# Reading a nanobody interface on a small-residue helix of a thioesterase domain protein

The target is a thioesterase domain-containing protein from *Hydrocarboniphaga effusa*, and the binder is a nanobody. The site poses an awkward chemical problem. Much of it is helix lined with alanines, which offer little to grip, and acidic side chains sit among them. A binder has to cover shallow nonpolar surface closely while giving those acids suitable partners.

No laboratory measurement stands behind what follows: the structures are modelled, and each effect is called from a structure prediction model's own scoring of the interface.

Target sequence: MQPHPIGTTLSVEALDAIIATSPFNVWLGQQVQSIGDDGIVVRVRWREEFVGAAATGHAHGGIFAALVNSCGCYAVAAKLGRTVPTVDLRCDFHRPGKPGDLLVAAHVVKLGRTLANVDVMIRDERGQHLASGRAVYLTQP

Starting nanobody: DVQLQESGGGLVQAGGSLRLSCAASGSILSLYQIGWWRQAPGKEREFVARIDKFGDIRLADSVKGRFTISIDSAENTLALQMNRLKPEDTAVYYCFAARGGLYWGQGTQVTVSS

This is the structural model for those sequences.
């Protein structure tokens, strides 16, 4: 809806404003760090509410799946100037998410007229791979 | 719906200062983001500054050190203090807010003469 032309990559601040329209994504605490030619990097501040296993303090796997979906969508939105609905996603969990900020890198593999394919990687601040995923989005208006 | 009303624009000589104000129809503290964008003739609207719901401030590189953004919660207004103004700061300045959607004011003209 914003006046950014289709085919123009959004600025970090423009994408930040789009994220700020979503209560769920504001709750996730996503901070866009950078926008590249075919992807974005998002920092996610740790929150106690992410804990899935009280005994260990580790993050619920659902948080990673939500970030695959959300950050994948915003990588597409950075190119289109609008969000797009999710068709499919997959998240593979590699290591427990311990307390600390998350770094989410979403890379657009293909941006088509009907579908977009995005790869997503989630790391901790030390660069350790926590999760990886992919998502498919419907780009047809 | 959030309604936004800017004020404080005008004509000022280079090196001068202006203070813009933005009144919001609902509580500013309930917004996910509130801030300022500007649009010069023939150009796309560009980011100036914003405050998010956590109180974090971001300023465009072109205005860092010259502009200050703040909220007066008692008056329910957003302010932009603009110092050491340059001709390239000439633009219509729009207050914007985010909560469920994006909301814009009507804009206030700032003209910086050399």
């Amino acid at each position: 809806m914003q006046p950014h032309p289709i085919g123009t990559t959004l600025s970090v601040e423009a994408l930040d404003a789009i994220i700020a329209t979503s209560p769920f994504n504001v709750w996730l605490g996503q901070q866009v760090q950078s926008i590249g030619d075919d992807g974005i990097v998002v920092r996610v501040r740790w929150r106690e509410e992410f804990v899935g296993a009280a005994a260990t303090g580790h993050a619920h796997g659902g948080i990673f799946a939500a970030l695959v979906n959300s950050c994948g969508c915003y990588a597409v939105a950075a190119k289109l100037g609008r969000t797009v609905p999710t068709v499919d996603l997959r998240c593979d969990f590699h290591r427990p998410g311990k307390p600390g900020d998350l770094l989410v890198a979403a890379h657009v593999v293909k941006l088509g007229r009907t579908l977009a394919n995005v790869d997503v990687m989630i790391r901790d601040e030390r660069g350790q791979h926590l999760a990886s995923g992919r998502a498919v989005y419907l780009t047809q208006p | 719906d959030v309604q936004l009303q800017e004020s404080g624009g005008g004509l000022v000589q280079a090196g001068g200062s202006l203070r813009l104000s933005c009144a919001a129809s609902g509580s500013i503290l309930s917004l996910y983001q509130i801030g300022w964008w500007r649009q010069a003739p023939g150009k796309e609207r560009e980011f100036v500054a914003r405050i998010d719901k956590f109180g974090d401030i971001r300023l465009a590189d072109s205005v860092k050190g010259r502009f200050t953004i703040s909220i007066d919660s008692a008056e329910n207004t957003l302010a932009l203090q603009m110092n050491r103004l340059k001709p390239e700061d000439t633009a219509v300045y729009y207050c914007f807010a985010a909560r469920g959607g994006l909301y814009w004011g009507q804009g206030t003209q700032v003209t910086v003469s050399s």

In the starting model, the binder's Tyr32 (CDR1) lies against the target's Ala20, Pro23 and Val26. Gln33 hydrogen-bonds to the target's Asp16, and Arg50 (CDR2) forms a salt bridge with the same acid. Trp37, Phe47 and Arg58 lie against the target's Glu13. From CDR3, Ala98 covers Ala20, Leu102 covers Ala17 and Thr21, and the backbone of Gly100 hydrogen-bonds to the backbone of Thr21. This design is the first incumbent.

## CDR1 and CDR3 over the alanine face

The first candidate combines Tyr32 to Gly with Ala98 to Glu. For this pair, predicted binding to the target is far lower, and the incumbent stays. Tyr32 had covered the target's Ala20, Pro23 and Val26, and Ala98 had covered Ala20. The model no longer places the variant reliably, so its new contacts cannot be read. Losing an aromatic ring and adding a negative charge near an acidic helix could each hurt; the pair cannot be separated.

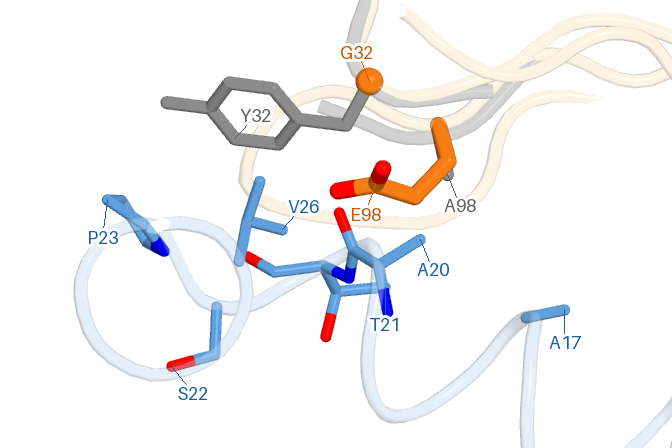
Tyr32 to Gly and Ala98 to Glu, laid onto the earlier design's pose, near the target's Ala17, Ala20, Thr21, Ser22, Pro23 and Val26; old side chains are gray, new ones orange and target residues blue. Only one of the repeated predictions is pictured each time, with dashes for its possible hydrogen bonds; some don't hold up in repeat predictions, and the text doesn't count them.

The next candidate carries one mutation, Leu102 to Trp. In terms of predicted binding, it is an improvement over the incumbent, and it becomes the new one. Leu102 had touched the target's Ala17 and Thr21. Trp102 keeps both, reaches Met1, Gln2, Pro3 and Ile18, and its side chain hydrogen-bonds to the backbone of Ala17. The backbone hydrogen bond between the binder's Gly100 and the target's Thr21 is lost. The likely reason for the gain is the greater nonpolar surface that the larger ring covers.

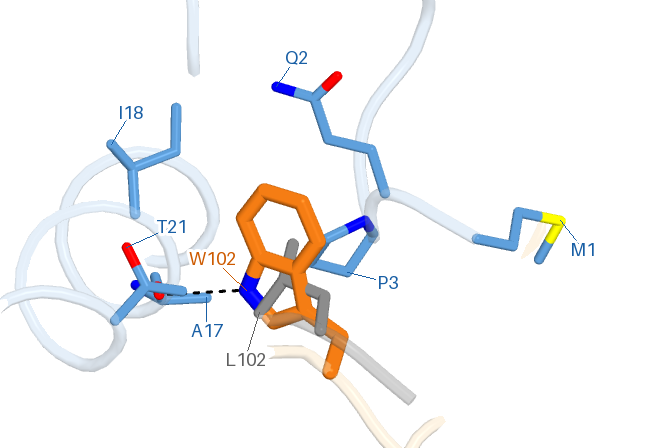
Leu102 to Trp, with the target's Met1, Gln2, Pro3, Ala17, Ile18 and Thr21.

On this background, a candidate combines Lys53 to His, Phe96 to Tyr and Ala98 to Leu. The triple variant should, by prediction, bind the target less tightly than the incumbent, so it is set aside. His53 only grazes the target's Val26, which Lys53 had covered, and Tyr96 loses Phe96's contacts with Pro3 and Ala17. Leu98 does gain ground, touching Asp16 and Ala17 as well as Ala20. Arg50, however, loses its salt bridge with Asp16, while Arg58 gains one with Glu13. The lost contacts may outweigh the new ones, but no single mutation can be blamed.

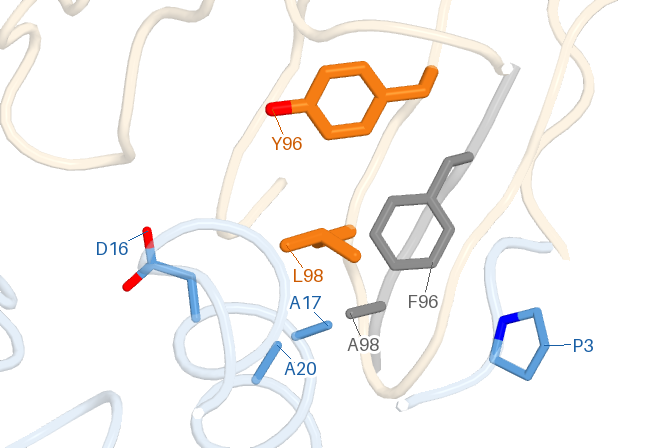
Phe96 to Tyr and Ala98 to Leu, with the target's Pro3, Asp16, Ala17 and Ala20.

Next comes Leu31 to Phe, alone in CDR1. As far as predicted binding to the target goes, it is strongly detrimental, and the incumbent stands. Leu31 makes no lasting contact with the target, and the variant has no trustworthy pose to compare. The contacts therefore leave this result unexplained.

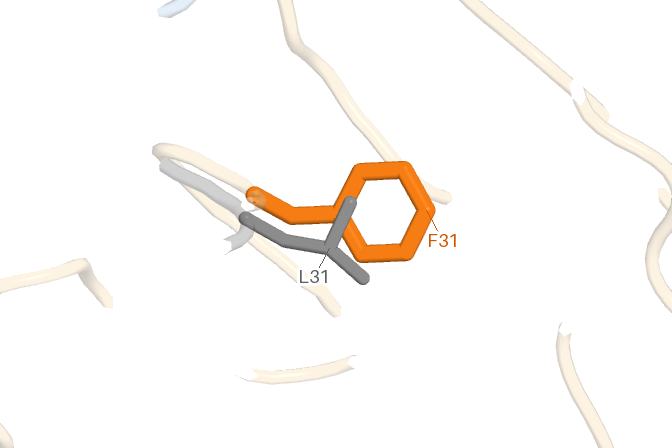
Leu31 to Phe, with no target residue close enough to be drawn.

## CDR2 and CDR3 around Glu13 and Pro23

A further candidate joins Arg58 to Lys, Gly100 to Leu and Trp102 to Leu, the last restoring the starting residue. The flag on this trio is a possible affinity gain, by prediction, and it becomes the incumbent. Lys58 still lies against the target's Glu13 and now forms a salt bridge with it, giving up Arg58's hydrogen bond to the backbone of Val32. Leu100 covers Pro23, and its backbone hydrogen-bonds to that of Thr21. Leu102 returns to Ala17 and Thr21, without the tryptophan's wider reach. The new charge pair and the nonpolar cover on Pro23 plausibly repay that loss, though the three mutations share the credit.

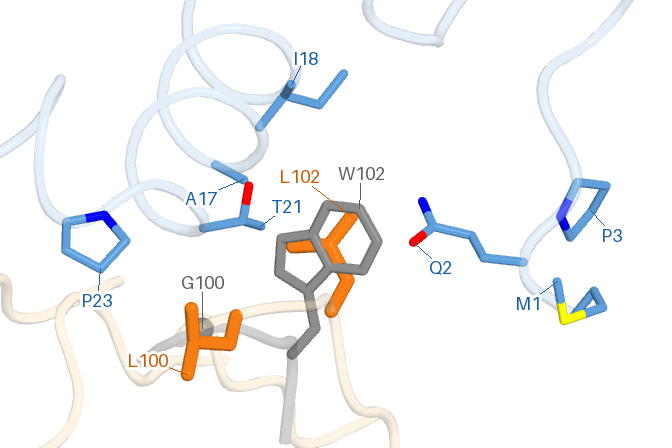
Gly100 to Leu and Trp102 to Leu, with the target's Met1, Gln2, Pro3, Ala17, Ile18, Thr21 and Pro23.

Another candidate pairs Phe96 to Tyr with Ala98 to Ile. Its predicted affinity class is severely compromised, and it is not carried forward. Phe96 had only brushed the target's Ala17, while Ala98 had rested on Ala20; the variant yields no dependable pose. Isoleucine may be too bulky beside the helix, but the accompanying tyrosine prevents a firm assignment.

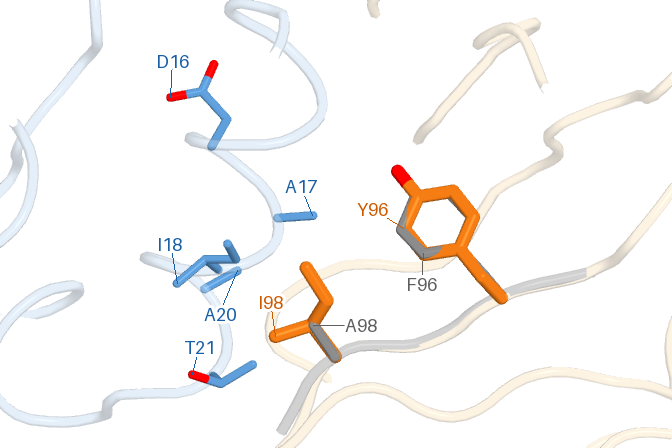
Phe96 to Tyr and Ala98 to Ile, laid onto the earlier design's pose, near the target's Asp16, Ala17, Ile18, Ala20 and Thr21.

Leu100 to Trp is then tried alone. For this mutation, predicted binding to the target is far lower, and the incumbent remains. Trp100 keeps everything Leu100 had: contact with the target's Pro23 and the backbone hydrogen bond to Thr21. The change appears elsewhere, as the binder's Gln33 loses its hydrogen bond to the backbone of Asp16 and its contact with Ala20. Tryptophan's extra bulk may disturb the surrounding fit.

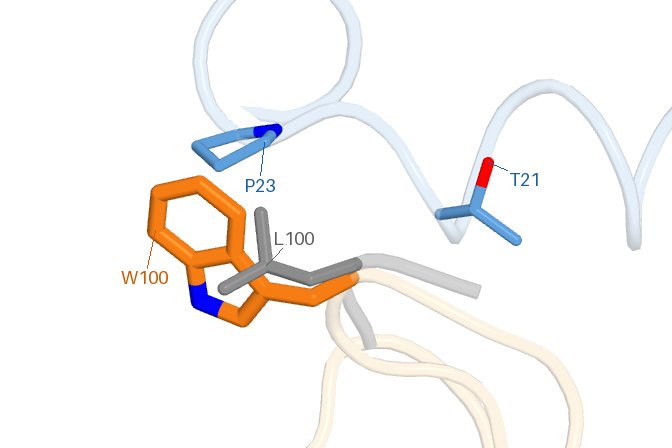
Leu100 to Trp, with the target's Thr21 and Pro23.

## Gln33, Ala98 and the acidic helix

The following candidate changes Gln33 to Tyr. In terms of predicted binding, it is a large step backward from the incumbent, which stays in place. Gln33's side chain had hydrogen-bonded to the backbone of the target's Asp16 while resting on Ala20. Tyr33 touches Asp16, Ala17 and Ala20 but makes no hydrogen bond. The probable cost is the exchange of a compact polar amide for a bulky ring.

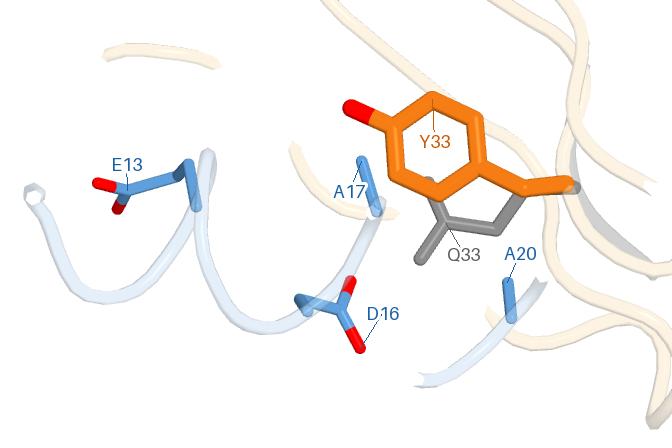
Gln33 to Tyr, with the target's Glu13, Asp16, Ala17 and Ala20.

Lys53 to Arg, Lys58 to Arg and Leu100 to Gly arrive together in the next candidate. This variant should, by prediction, bind the target much less tightly than the incumbent, and it is dropped. Arg53 gains contact with the target's Val26 but comes close to the target's Arg47, a like charge. Arg58 still touches Glu13 but loses the salt bridge. Gly100 keeps the backbone hydrogen bond to Thr21 but cannot cover Pro23. Weaker charge pairing and lost nonpolar contact both fit the result, in unknown shares.

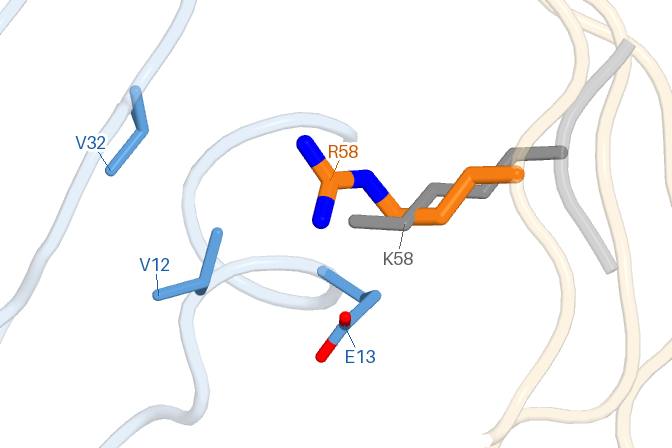
Lys58 to Arg, with the target's Val12, Glu13 and Val32.

A CDR3 candidate combines Arg99 to Lys, Leu100 to Met and Leu102 to Pro. As far as predicted binding to the target goes, the trio is detrimental, and the incumbent holds. Lys99, like Arg99, makes only marginal contact. Met100 stays on the target's Pro23 but loses the backbone hydrogen bond to Thr21, and Pro102 keeps Thr21 while losing Ala17. Reduced contact along the helix is a reasonable explanation, without singling out one mutation.

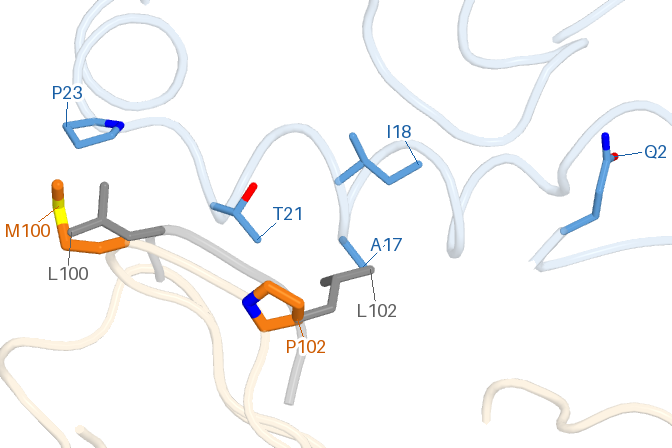
Leu100 to Met and Leu102 to Pro, with the target's Gln2, Ala17, Ile18, Thr21 and Pro23.

Ala98 to Asp is next paired with Gly101 to Ser. The flag on this pair is a possible affinity loss, predicted to be large, and neither mutation is kept. Ala98 had rested on the target's Ala20 and Gly101 had just reached Thr21, but the variant has no reliable pose. A carboxylate at position 98 would sit near the target's Asp16, so charge repulsion is a fair suspicion; the serine's part is unknown.

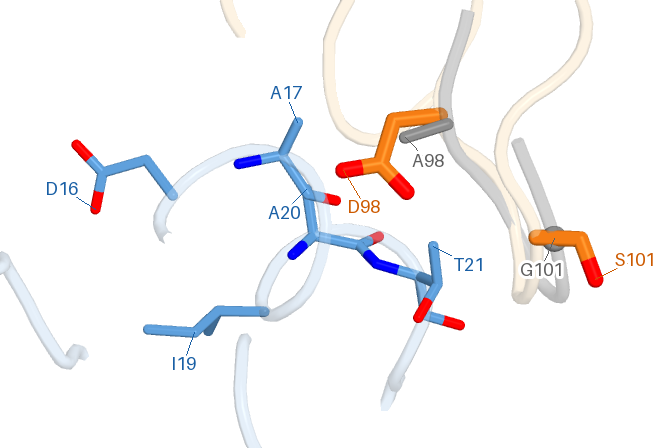
Ala98 to Asp and Gly101 to Ser, laid onto the earlier design's pose, near the target's Asp16, Ala17, Ile19, Ala20 and Thr21.

## CDR3 along Thr21 and Pro23

Leu100 to Tyr is a single mutation. Its predicted affinity class is compromised, and the incumbent is unchanged. Tyr100 still covers the target's Pro23, but the backbone hydrogen bond to Thr21 disappears. As with tryptophan here, a large ring may fit poorly, even though it retains the Pro23 contact.

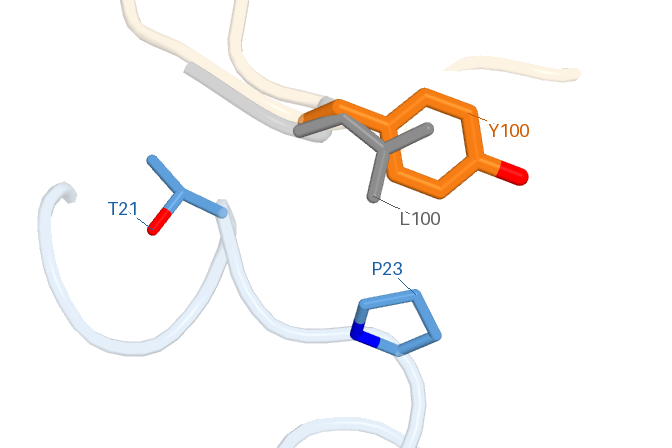
Leu100 to Tyr, with the target's Thr21 and Pro23.

Phe96 to Leu and Gly101 to Gln form the next candidate. For this pair, predicted binding to the target is higher, and it becomes the incumbent. Leu96 grazes the target's Ala17 much as Phe96 did, and Gln101 grazes Thr21 as Gly101 did. Gln33 even loses its hydrogen bond to the backbone of Asp16. The contacts do not account for the gain, nor show which mutation matters.

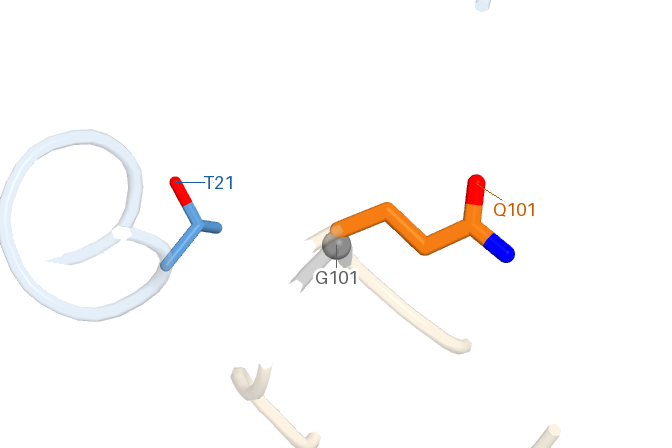
Gly101 to Gln, with the target's Thr21.

The next candidate brings Tyr32 to His, Leu100 to Phe and Leu102 to Ile. In terms of predicted binding, it is a step backward from the incumbent and is left behind. His32 keeps the target's Ala20, Pro23 and Val26 and adds a side-chain hydrogen bond to the backbone of Ala20. Phe100 holds Pro23 but loses the backbone hydrogen bond to Thr21. Ile102 gives up Met1, gains Ile18 and keeps Ala17 and Thr21. An aromatic ring at position 100 again accompanies a loss, perhaps through its bulk, but the trio does not isolate it.

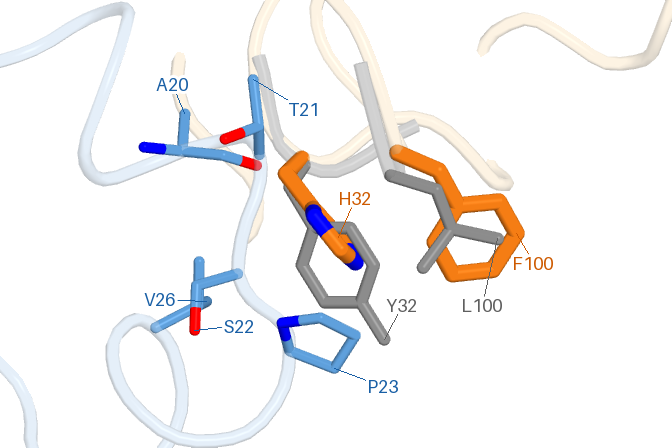
Tyr32 to His and Leu100 to Phe, with the target's Ala20, Thr21, Ser22, Pro23 and Val26.

## CDR1 and CDR2 flanks

Leu29 to Asn is tested alone. The variant should, by prediction, bind the target about as well as the incumbent, which is retained. Neither Leu29 nor Asn29 makes lasting contact with the target, which probably explains the indifference.

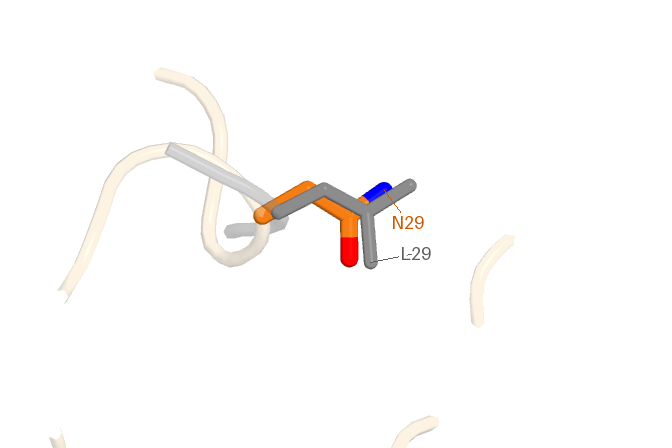
Leu29 to Asn, with no target residue close enough to be drawn.

Asp56 to Gly is also a single mutation. As far as predicted binding to the target goes, it is close to neutral, and the incumbent again stays. Asp56 forms a salt bridge with the target's Arg45; Gly56 has no side chain to replace it. In this model, that charge pair seems to contribute little.

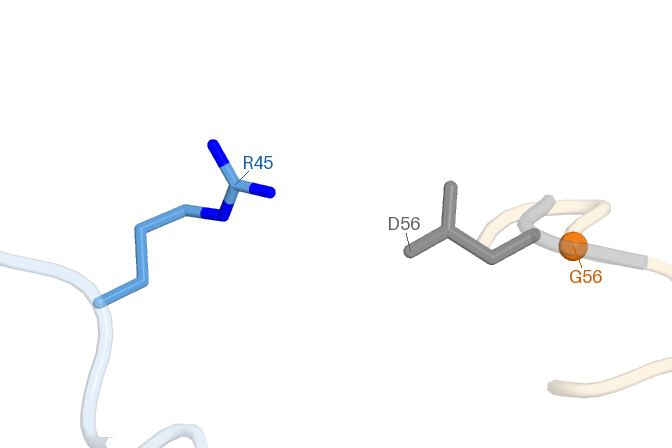
Asp56 to Gly, with the target's Arg45.

Another candidate groups Tyr32 to Phe, Phe54 to Met and Leu100 to Ile. The flag on it is a possible affinity loss, predicted to be large, and the incumbent survives. Phe32 retains the contacts with the target's Ala20, Pro23 and Val26, and Ile100 retains both Pro23 and the backbone hydrogen bond to Thr21. Met54 loses Phe54's contact with Val26. That lost contact may contribute, but it hardly explains so large a drop.

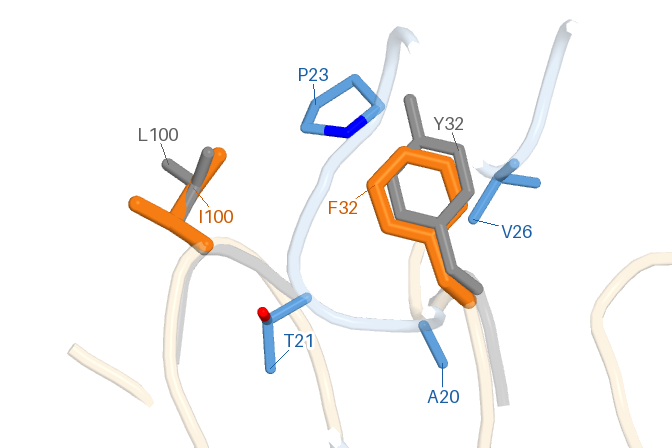
Tyr32 to Phe and Leu100 to Ile, with the target's Ala20, Thr21, Pro23 and Val26.

## The complete interface

The overall best is the incumbent carrying Arg58 to Lys, Phe96 to Leu, Gly100 to Leu and Gly101 to Gln relative to the start. It is predicted to bind far better than the starting design, with moderate confidence in the modelled interface.

Final nanobody: DVQLQESGGGLVQAGGSLRLSCAASGSILSLYQIGWWRQAPGKEREFVARIDKFGDIKLADSVKGRFTISIDSAENTLALQMNRLKPEDTAVYYCLAARLQLYWGQGTQVTVSS

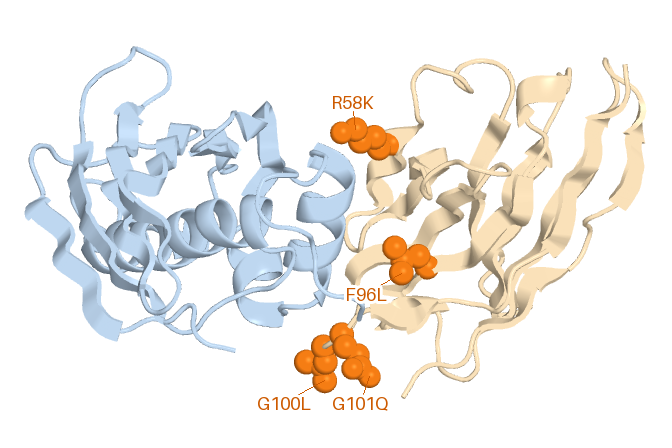
The whole final complex, with the target pale blue, the binder pale orange and the side chains that differ from the start shown as orange spheres.

## What this target wants from a binder

The predictions favor a compact nonpolar CDR3 against the alanine face. At binder position 100, leucine suits the target's Pro23 best among the residues tried: tryptophan and tyrosine lose on their own, while glycine, methionine, phenylalanine and isoleucine lose in company. Position 102 wants nonpolar cover over Ala17 and Thr21. Leucine serves in the final design, and tryptophan helped in an earlier background; proline and isoleucine appear only in losing combinations.

Position 98 appears to want small, uncharged alanine. Acidic and larger nonpolar replacements all accompany losses, though never alone. At the helix's acids, the model keeps Arg50 opposite Asp16 and Lys58 opposite Glu13; Arg50 was never varied, and lysine's advantage at 58 is not isolated. Gln33 is worth keeping, since tyrosine there loses on its own.

Tyr32 is the safest choice against Ala20, Pro23 and Val26, although its replacements were tested only in combinations. Leu31 also merits caution, because phenylalanine hurts without a visible reason. Leu96 and Gln101 come as a favorable but unexplained pair. Positions 29 and 56 tolerate the changes tried, so they offer room to adjust other properties. Above all, the predictions warn against adding negative charge near the acidic helix, or assuming that a larger side chain will bind better because it keeps the same contacts.